Antibody Fv variants against the FDX-ACB domain of a phenylalanine--tRNA ligase

The Fv covered a mostly helical surface on the FDX-ACB domain of the chloroplastic phenylalanine--tRNA ligase beta subunit from Gracilaria tenuistipitata var. liui. The heavy chain lay over a helix bearing a phenylalanine and an arginine, and the light chain over a strongly acidic helical stretch. All structures and effects of substitutions were inferred from computed predictions, and none was measured.

Target sequence: SSYPSLTRDISLTVKNSCTISFIKARILSYENNLIESIEVFNYYKDKSINAFYNVGLRIVYRAHNRTLNYSDINRIDQEIDDLLNEYKL

Starting Fv: VH: QVQLVQSGAEVKKPGASVKVSCKASGYTSTYVAIEWVRQAPRQGLEWMGEILLSSGTARLNQKFKDRVTMTRDTSTSTVYMELSSLRSEDTAVYYCARYNGRRGFDYWGQGTLVTVSS VL: DIVMTQTPLSLSVTPGQPASISCRSSQSLLGTSGKNFLYWYLHKPGQPPQLLIYEASNRASGVPDRFSGSGSGTDFTLKISRVEAEDVGVYYCMQLWNSPLTFGGGTKVEIK

Here is the predicted structure of the unmutated complex.
């Protein structure tokens, strides 16, 4: 696409029973038309804590037919946060 | 057009294992999850877990985690659910279904009856 | 686990009359986006379950407009404005808010 991208970073505290690959796939199955990529930019697990880990995800948004604005992305972020509720602490 | 076709009915003895297949066709997305749901006679629907077709990564209902294995074969677009240490209460129709984001489980396979009897 | 409670357990309805099914969840299904993670399915005899309503109030593709869903948070209702013979089956609500994903116990709808 020749249209500009928008990037959003999200931070999650995630149950150990859920893999990063599953989280990425769930997000993409929900909103695959506007998401170009999801990259892990940060990961941290305290070895003394077995219940969860922390991950930073960088989501790159791009439409094939128009320039996206931040109000589009803010709405999608809320929907993604709700979608991920079952995986978060 | 999405289609989920499951393997045929099975009769098993207590303590055995069963492996049910679900072949997906008509998909264009590599990020589709396949859900497994069962229904025992005169009972409601029970979610067992899900598997990503693209990576083979699975997420299981804790109730079944010690007895259920989910796998996939990307060359045939098929996922498998294997339930071990079968008991009579595992007699049920086992369904696979497609997770479609906002629409939940929108397409279901025809069901596979598994009968566990001595 | 989120417990989903449906009432009534069964309905016997004269053709052409309305029907109403209640689903109550033990936890709110309302997300910060304003969407309710509540789904309705119809399980007709001899067929797999069929999606009727997604996100509490949206009809799935091909579902007749006599079906409507309403409610928010913990209390949800499926209404059939005029029951037809083809509507016979067991109706289930399902939540997609928290793992494990859970279904209501079902409501059997029959024709008198």
């Amino acid at each position: 696409s020749s249209y500009p991208s928008l990037t959003r970073d999200i931070s999650l505290t995630v149950k150990n029973s859920c893999t990063i690959s599953f989280i990425k796939a769930r997000i993409l199955s929900y909103e695959n038309n506007l998401i170009e990529s999801i990259e892990v930019f940060n990961y941290y697990k305290d070895k003394s804590i077995n219940a969860f880990y922390n991950v930073g995800l960088r989501i790159v948004y791009r439409a094939h037919n128009r320039t996206l604005n931040y109000s589009d992305i803010n709405r999608i972020d809320q929907e993604i946060d709700d979608l991920l509720n079952e995986y978060k602490l | 057009q999405v289609q989920l076709v499951q393997s045929g009915a099975e009769v098993k003895k207590p303590g055995a294992s069963v492996k049910v297949s679900c072949k997906a066709s008509g998909y264009t997305s590599t990020y589709v999850a396949i859900e497994w749901v069962r229904q025992a006679p005169r009972q409601g629907l029970e979610w067992m877990g899900e598997i990503l077709l693209s990576s083979g990564t699975a997420r299981l209902n804790q109730k079944f985690k010690d007895r259920v294995t989910m796998t996939r074969d990307t060359s045939t677009s098929t996922v498998y659910m294997e339930l071990s240490s079968l008991r009579s209460e595992d007699t049920a129709v086992y369904y696979c279904a497609r997770y479609n984001g906002r629409r939940g489980f929108d397409y279901w396979g025809q069901g596979t009856l598994v009968t566990v009897s001595s | 686990d989120i417990v989903m409670t449906q009432t009534p357990l069964s309905l016997s309805v004269t053709p052409g009359q309305p029907a109403s099914i209640s689903c109550r969840s033990s936890q709110s299904l309302l997300g910060t986006s304003g969407k309710n993670f509540l789904y309705w399915y119809l399980h007709k005899p001899g067929q797999p379950p069929q999606l009727l309503i997604y996100e509490a109030s949206n009809r799935a593709s091909g579902v007749p407009d006599r079906f409507s869903g309403s409610g928010s948070g913990t209390d949800f209702t499926l209404k059939i404005s005029r029951v037809e013979a083809e509507d016979v089956g067991v109706y289930y609500c399902m939540q997609l808010w928290n793992s494990p994903l859970t279904f209501g116990g079902g409501t059997k709808v029959e024709i008198k």

Numbering is sequential along each chain, with no antibody scheme applied. At the start, heavy-chain CDR-H2 surrounded target F22, and heavy-chain E50 and Y99 met target R26. Light-chain T32, S33, F37 and W97 converged on target D82. Each round was compared with the baseline, the best design up to that point.

Round 1. Heavy-chain R102M gave a predicted affinity about level with the baseline, so arginine stayed. Methionine at this CDR-H3 position lay against target Y30 as arginine had, suggesting that the contact did not need a positive charge.

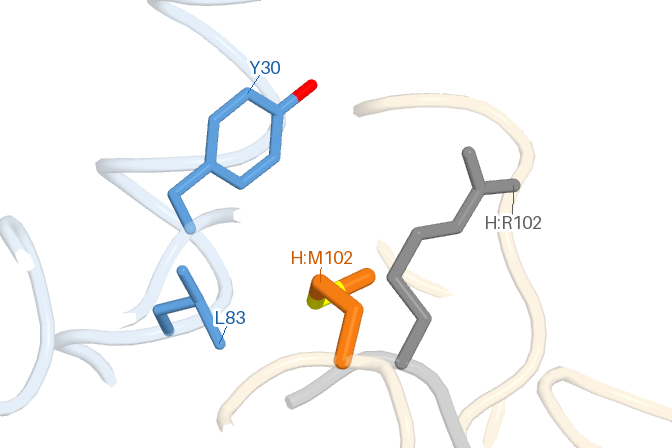
Heavy-chain R102M, with the old side chain in gray, the new one in orange and target Y30 and L83 in blue. The close-ups each come from a single predicted structure, whose polar contacts are dashed; only those that persist from model to model count as bonds in the text.

Round 2. Light-chain L101P seemed to leave predicted affinity higher, and it entered the baseline. The CDR-L3 leucine had only grazed target E86, and proline made no steady contact, although light-chain F37 now reached target L83. Proline restricts the backbone, so the benefit may have come through the shape of the loop.

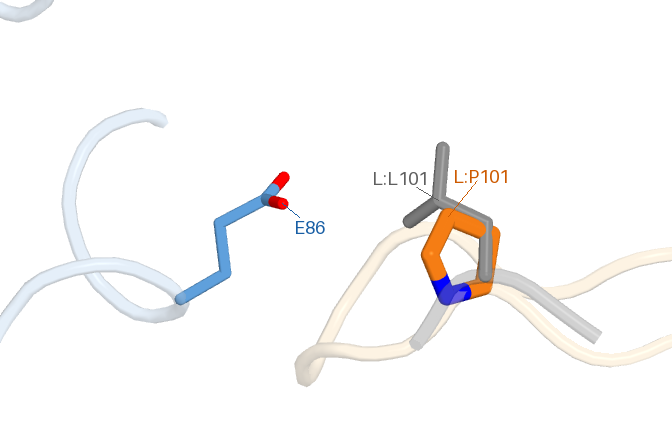
Light-chain L101P with target E86.

Round 3. For light-chain W97F the prediction was, in a word, worse. Phenylalanine in CDR-L3 kept the packing and backbone hydrogen bond with target N85 but lost tryptophan's contact with target D82, and light-chain F37 slipped off target L83. The larger indole was probably needed to span both D82 and N85.

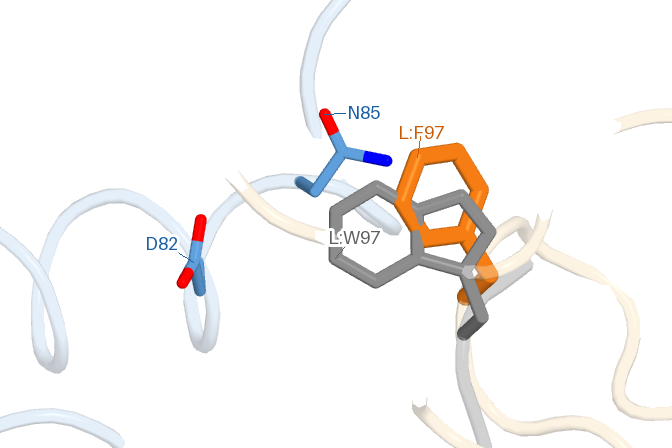
Light-chain W97F with target D82 and N85.

Round 4. With light-chain F37E in place, the Fv was predicted to bind far worse. The CDR-L1 phenylalanine had rested on target D82 and L83, whereas the variant could not be placed reliably. A carboxylate beside D82 would plausibly be repelled by this acidic helix.

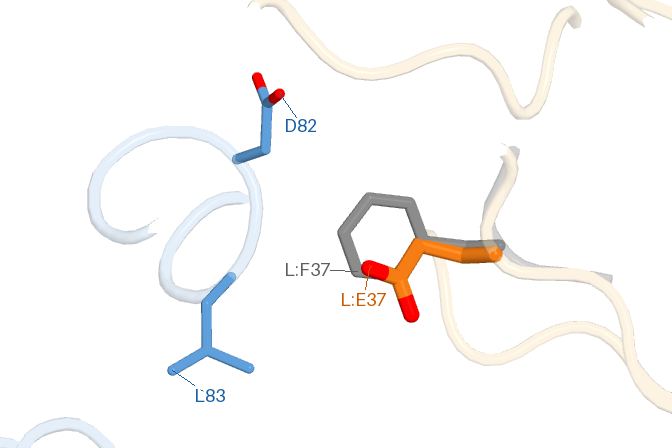
Light-chain F37E laid onto the earlier design's pose, with target D82 and L83.

Round 5. Heavy-chain L52I likely disfavored complex formation, as modelled. Both isomers contacted target F22 and A25 from CDR-H2. Elsewhere, light-chain S99 gained a backbone hydrogen bond to target E86, but some packing on target T19, E79 and L83 disappeared. Branching nearer the backbone may have shifted how the Fv sat.

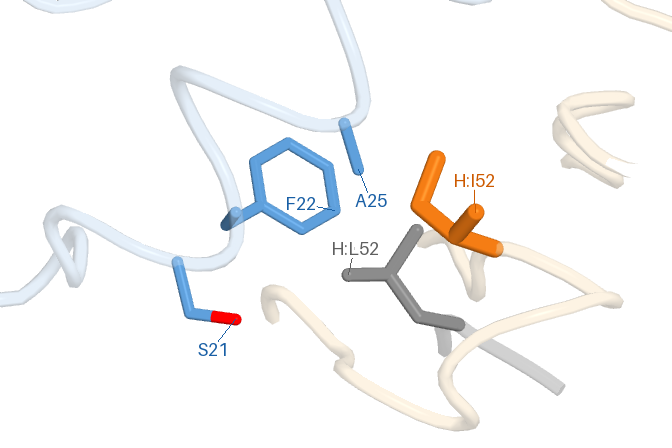
Heavy-chain L52I with target S21, F22 and A25.

Round 6. The Fv bearing heavy-chain R102S was predicted to hold the target less well than the baseline. Serine scarcely reached target Y30, against which both arginine and methionine had lain. Side-chain length therefore seemed to matter more here than charge.

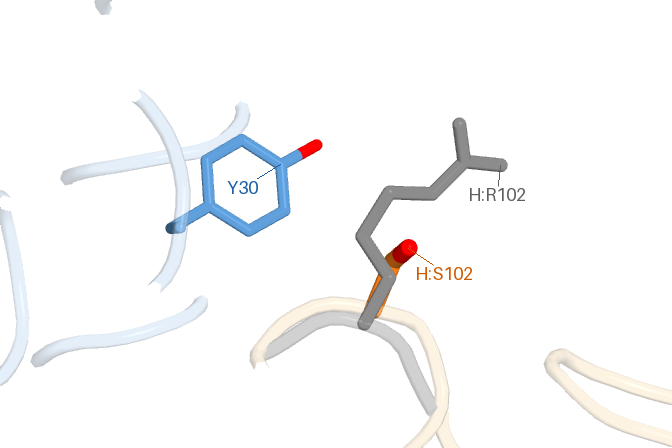
Heavy-chain R102S with target Y30.

Round 7. Light-chain F37V increased predicted affinity and was carried forward. Valine gave up the ring's contacts with target D82 and L83 and made no steady ones of its own. The gains lay across the interface: heavy-chain E50 and Y99 formed hydrogen bonds to target Y87 and R26, respectively, and heavy-chain L52 reached target S21. Heavy-chain E50 also drew away from the like-charged target E86, though heavy-chain E35 lost a salt bridge to target R26. A smaller, uncharged side chain may have let the heavy chain settle more favorably.

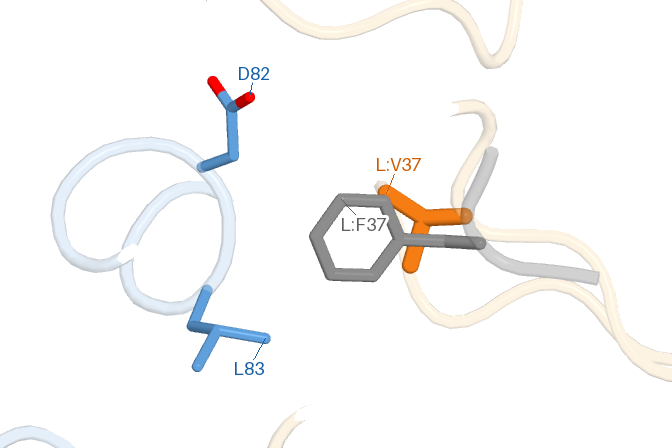
Light-chain F37V with target D82 and L83.

Round 8. Heavy-chain G101A appeared to leave computed affinity lower. The CDR-H3 glycine had skimmed target S29 and L83, while alanine pressed on target Y30. The heavy-chain contacts gained in the previous round vanished, and heavy-chain E50 again approached target E86. Even a methyl group was apparently enough to disturb the fit.

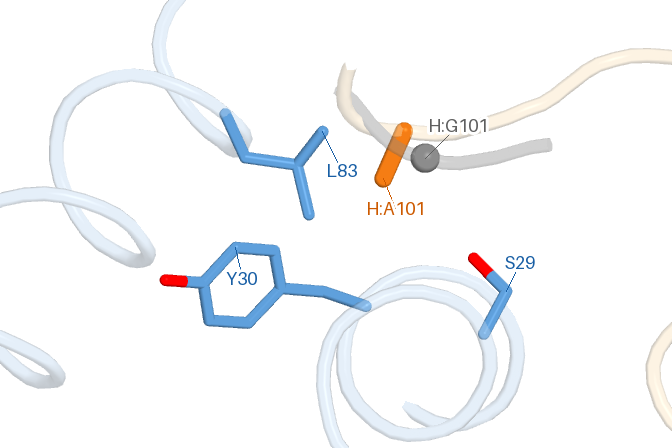
Heavy-chain G101A with target S29, Y30 and L83.

Round 9. The short verdict on light-chain L96F was far worse predicted binding. This CDR-L3 leucine had just brushed target E86, and phenylalanine made only glancing contact with target R26 and E86. Heavy-chain CDR-H2 meanwhile lost contacts with target T19, S21 and Y87, which suggested that the ring crowded its surroundings.

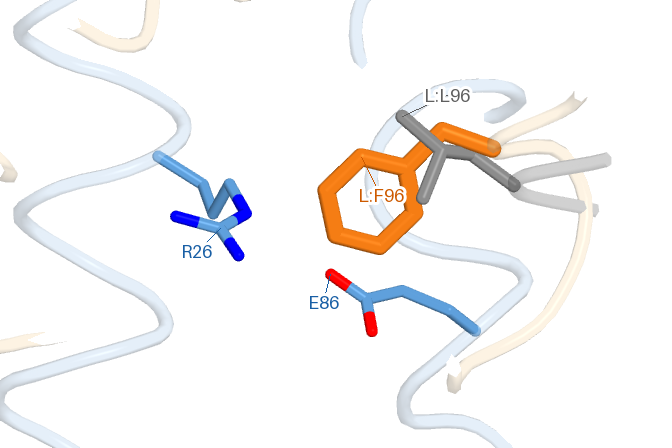
Light-chain L96F with target R26 and E86.

Round 10. With heavy-chain Y99N, the Fv was expected to bind far more weakly. The CDR-H3 tyrosine had hydrogen-bonded to target R26 and lain against both R26 and S29. The variant had no trustworthy pose, but asparagine presumably lacked the reach and broad ring face to do the same.

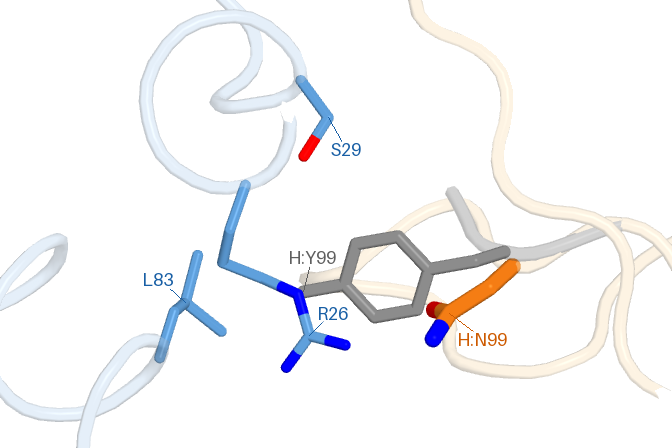
Heavy-chain Y99N laid onto the earlier design's pose, with target R26, S29 and L83.

Round 11. Light-chain T32V was predicted to disfavor complex formation strongly. In CDR-L1, threonine had made both side-chain and backbone hydrogen bonds to target D82, and with valine no dependable pose emerged. Valine has nearly the same shape, so the missing hydroxyl was the likeliest cause.

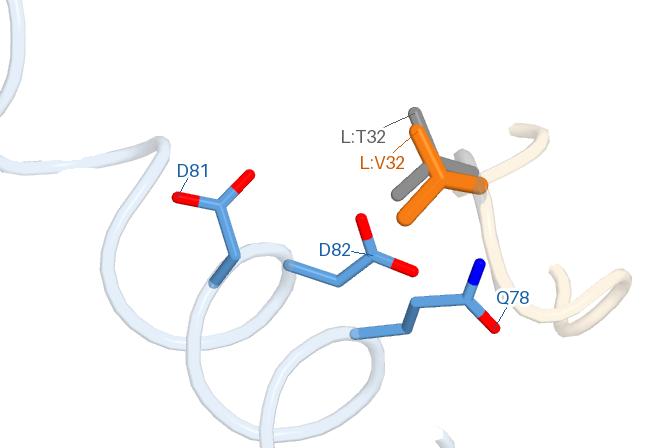
Light-chain T32V laid onto the earlier design's pose, with target Q78, D81 and D82.

Round 12. The Fv bearing light-chain N98K was modelled as binding better and became the baseline. The CDR-L3 asparagine's hydrogen bond to target N85 was lost, and lysine only skirted target N85 and E86. Heavy-chain R102 gained contact with target E79, while heavy-chain T57 loosened from target T19 and F22. These contacts did not clearly explain the gain, though a positive charge near the acidic helix may have helped.

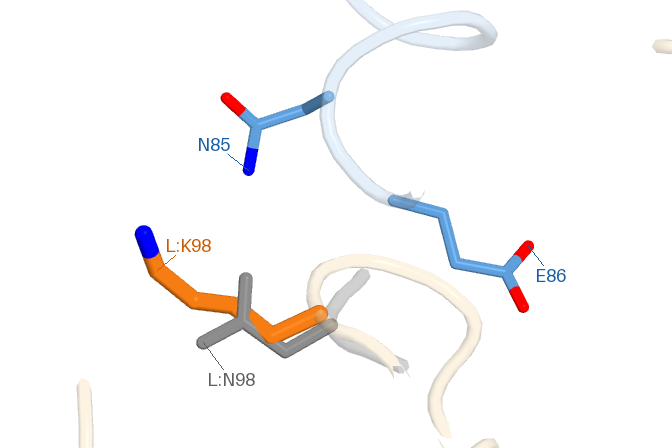
Light-chain N98K with target N85 and E86.

Round 13. Light-chain G31N sharply decreased predicted affinity relative to the baseline. The glycine had made only slight contact with target D82, and the variant's placement was uncertain. Glycine's small size or backbone freedom may have allowed CDR-L1 to present T32 and S33 to the target.

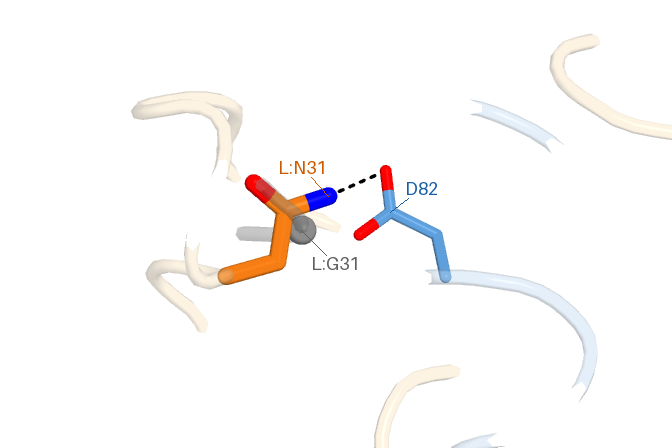
Light-chain G31N with target D82.

Round 14. Heavy-chain T57N seemed to leave predicted affinity about where it was, and it was not kept. Threonine had sat loosely by target T19, S21 and F22, whereas asparagine hydrogen-bonded to the first two and leaned on the third. The new bonds from CDR-H2 perhaps only repaid the cost of displacing water.

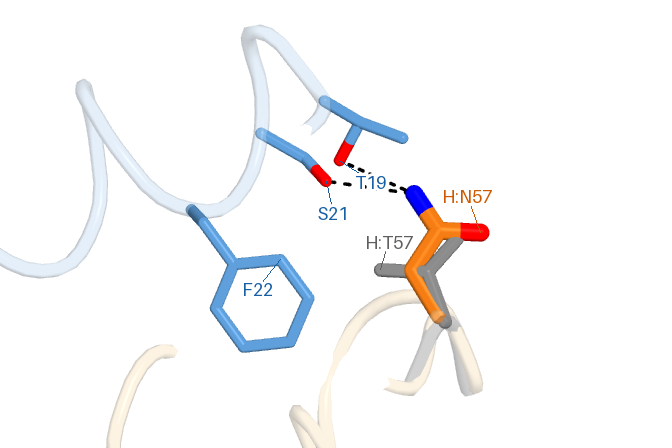
Heavy-chain T57N with target T19, S21 and F22.

Round 15. Light-chain L96Y was, in brief, far worse in the prediction. Unlike leucine, tyrosine hydrogen-bonded to target R26 and sat against target E86. Despite some other gains, the heavy chain lost contacts with target S29, E79 and Y87. Both aromatics tried here broke the bond from heavy-chain E50 to target Y87, pointing to excess bulk.

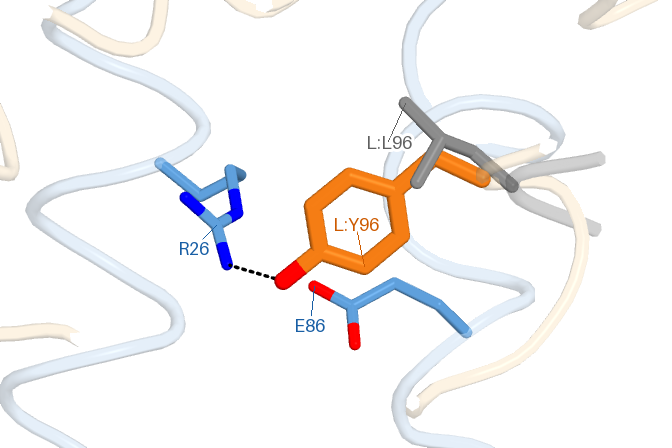
Light-chain L96Y with target R26 and E86.

Round 16. With heavy-chain N100H in place, predicted binding was about the same, and the baseline stood. The CDR-H3 asparagine had hardly met target S29, while histidine contacted and hydrogen-bonded to target E31. Heavy-chain Y99 lost its hydrogen bond to target R26, so the changes may have cancelled.

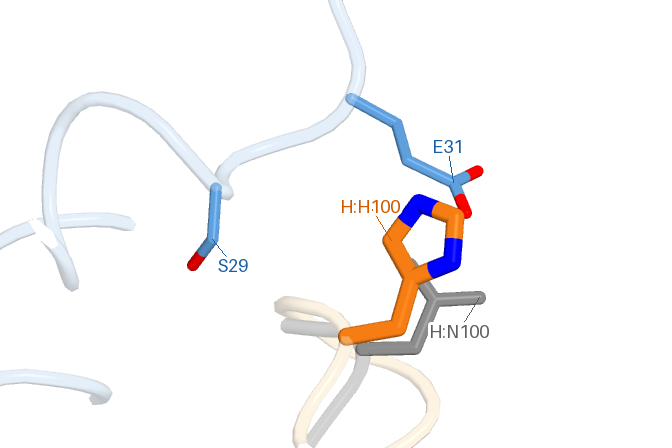
Heavy-chain N100H with target S29 and E31.

Round 17. Light-chain W97Y was computed to disfavor complex formation heavily. Tyrosine preserved the backbone hydrogen bonds with target N85 and E86 but, like phenylalanine, lost the packing on target D82. Light-chain T32 also traded a hydrogen bond to target D82 for one to target D81. A looser hold on D82 was the probable cost.

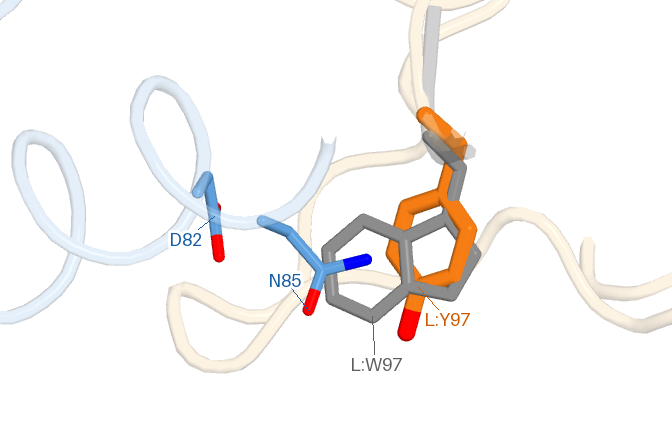
Light-chain W97Y with target D82 and N85.

The best design carried light-chain F37V/N98K/L101P with the heavy chain unchanged. It ranked far above the start in predicted binding, and its interface was modelled with confidence.

Final Fv: VH: QVQLVQSGAEVKKPGASVKVSCKASGYTSTYVAIEWVRQAPRQGLEWMGEILLSSGTARLNQKFKDRVTMTRDTSTSTVYMELSSLRSEDTAVYYCARYNGRRGFDYWGQGTLVTVSS VL: DIVMTQTPLSLSVTPGQPASISCRSSQSLLGTSGKNVLYWYLHKPGQPPQLLIYEASNRASGVPDRFSGSGSGTDFTLKISRVEAEDVGVYYCMQLWKSPPTFGGGTKVEIK

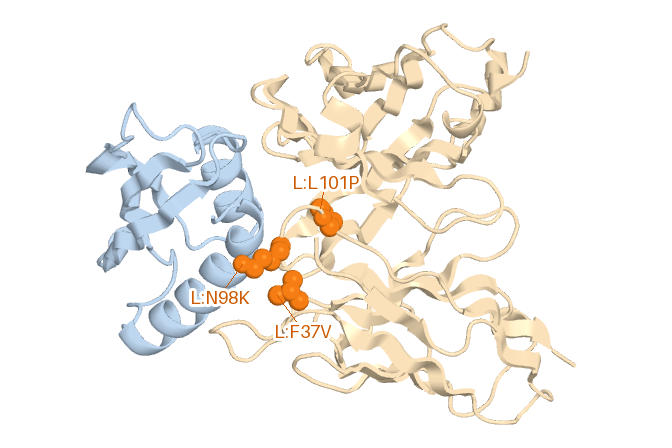
The whole final complex, with the target in pale blue, the Fv in pale orange and light-chain F37V/N98K/L101P as orange spheres.

On the target's acidic helix, the predictions favored a hydroxyl at light-chain position 32 for target D82, glycine just before it, and the full indole of light-chain W97 across target D82 and N85. They also preferred valine at light-chain position 37, lysine at 98 and proline at 101. None of these made firm contact when introduced, although the proline rested on target E86 in the final complex.

On the other helix, they favored heavy-chain L52 against target F22 and A25, and the ring and hydroxyl of heavy-chain Y99 against target R26. Nearby, heavy-chain position 101 did better as glycine, and 102 with a side chain long enough to reach target Y30. Heavy-chain E50 and R59 and light-chain K35 supplied salt bridges but were never varied. The predictions argued against an acid at light-chain position 37, aromatic bulk at light-chain position 96, and new hydrogen bonds gained at the expense of the surrounding fit.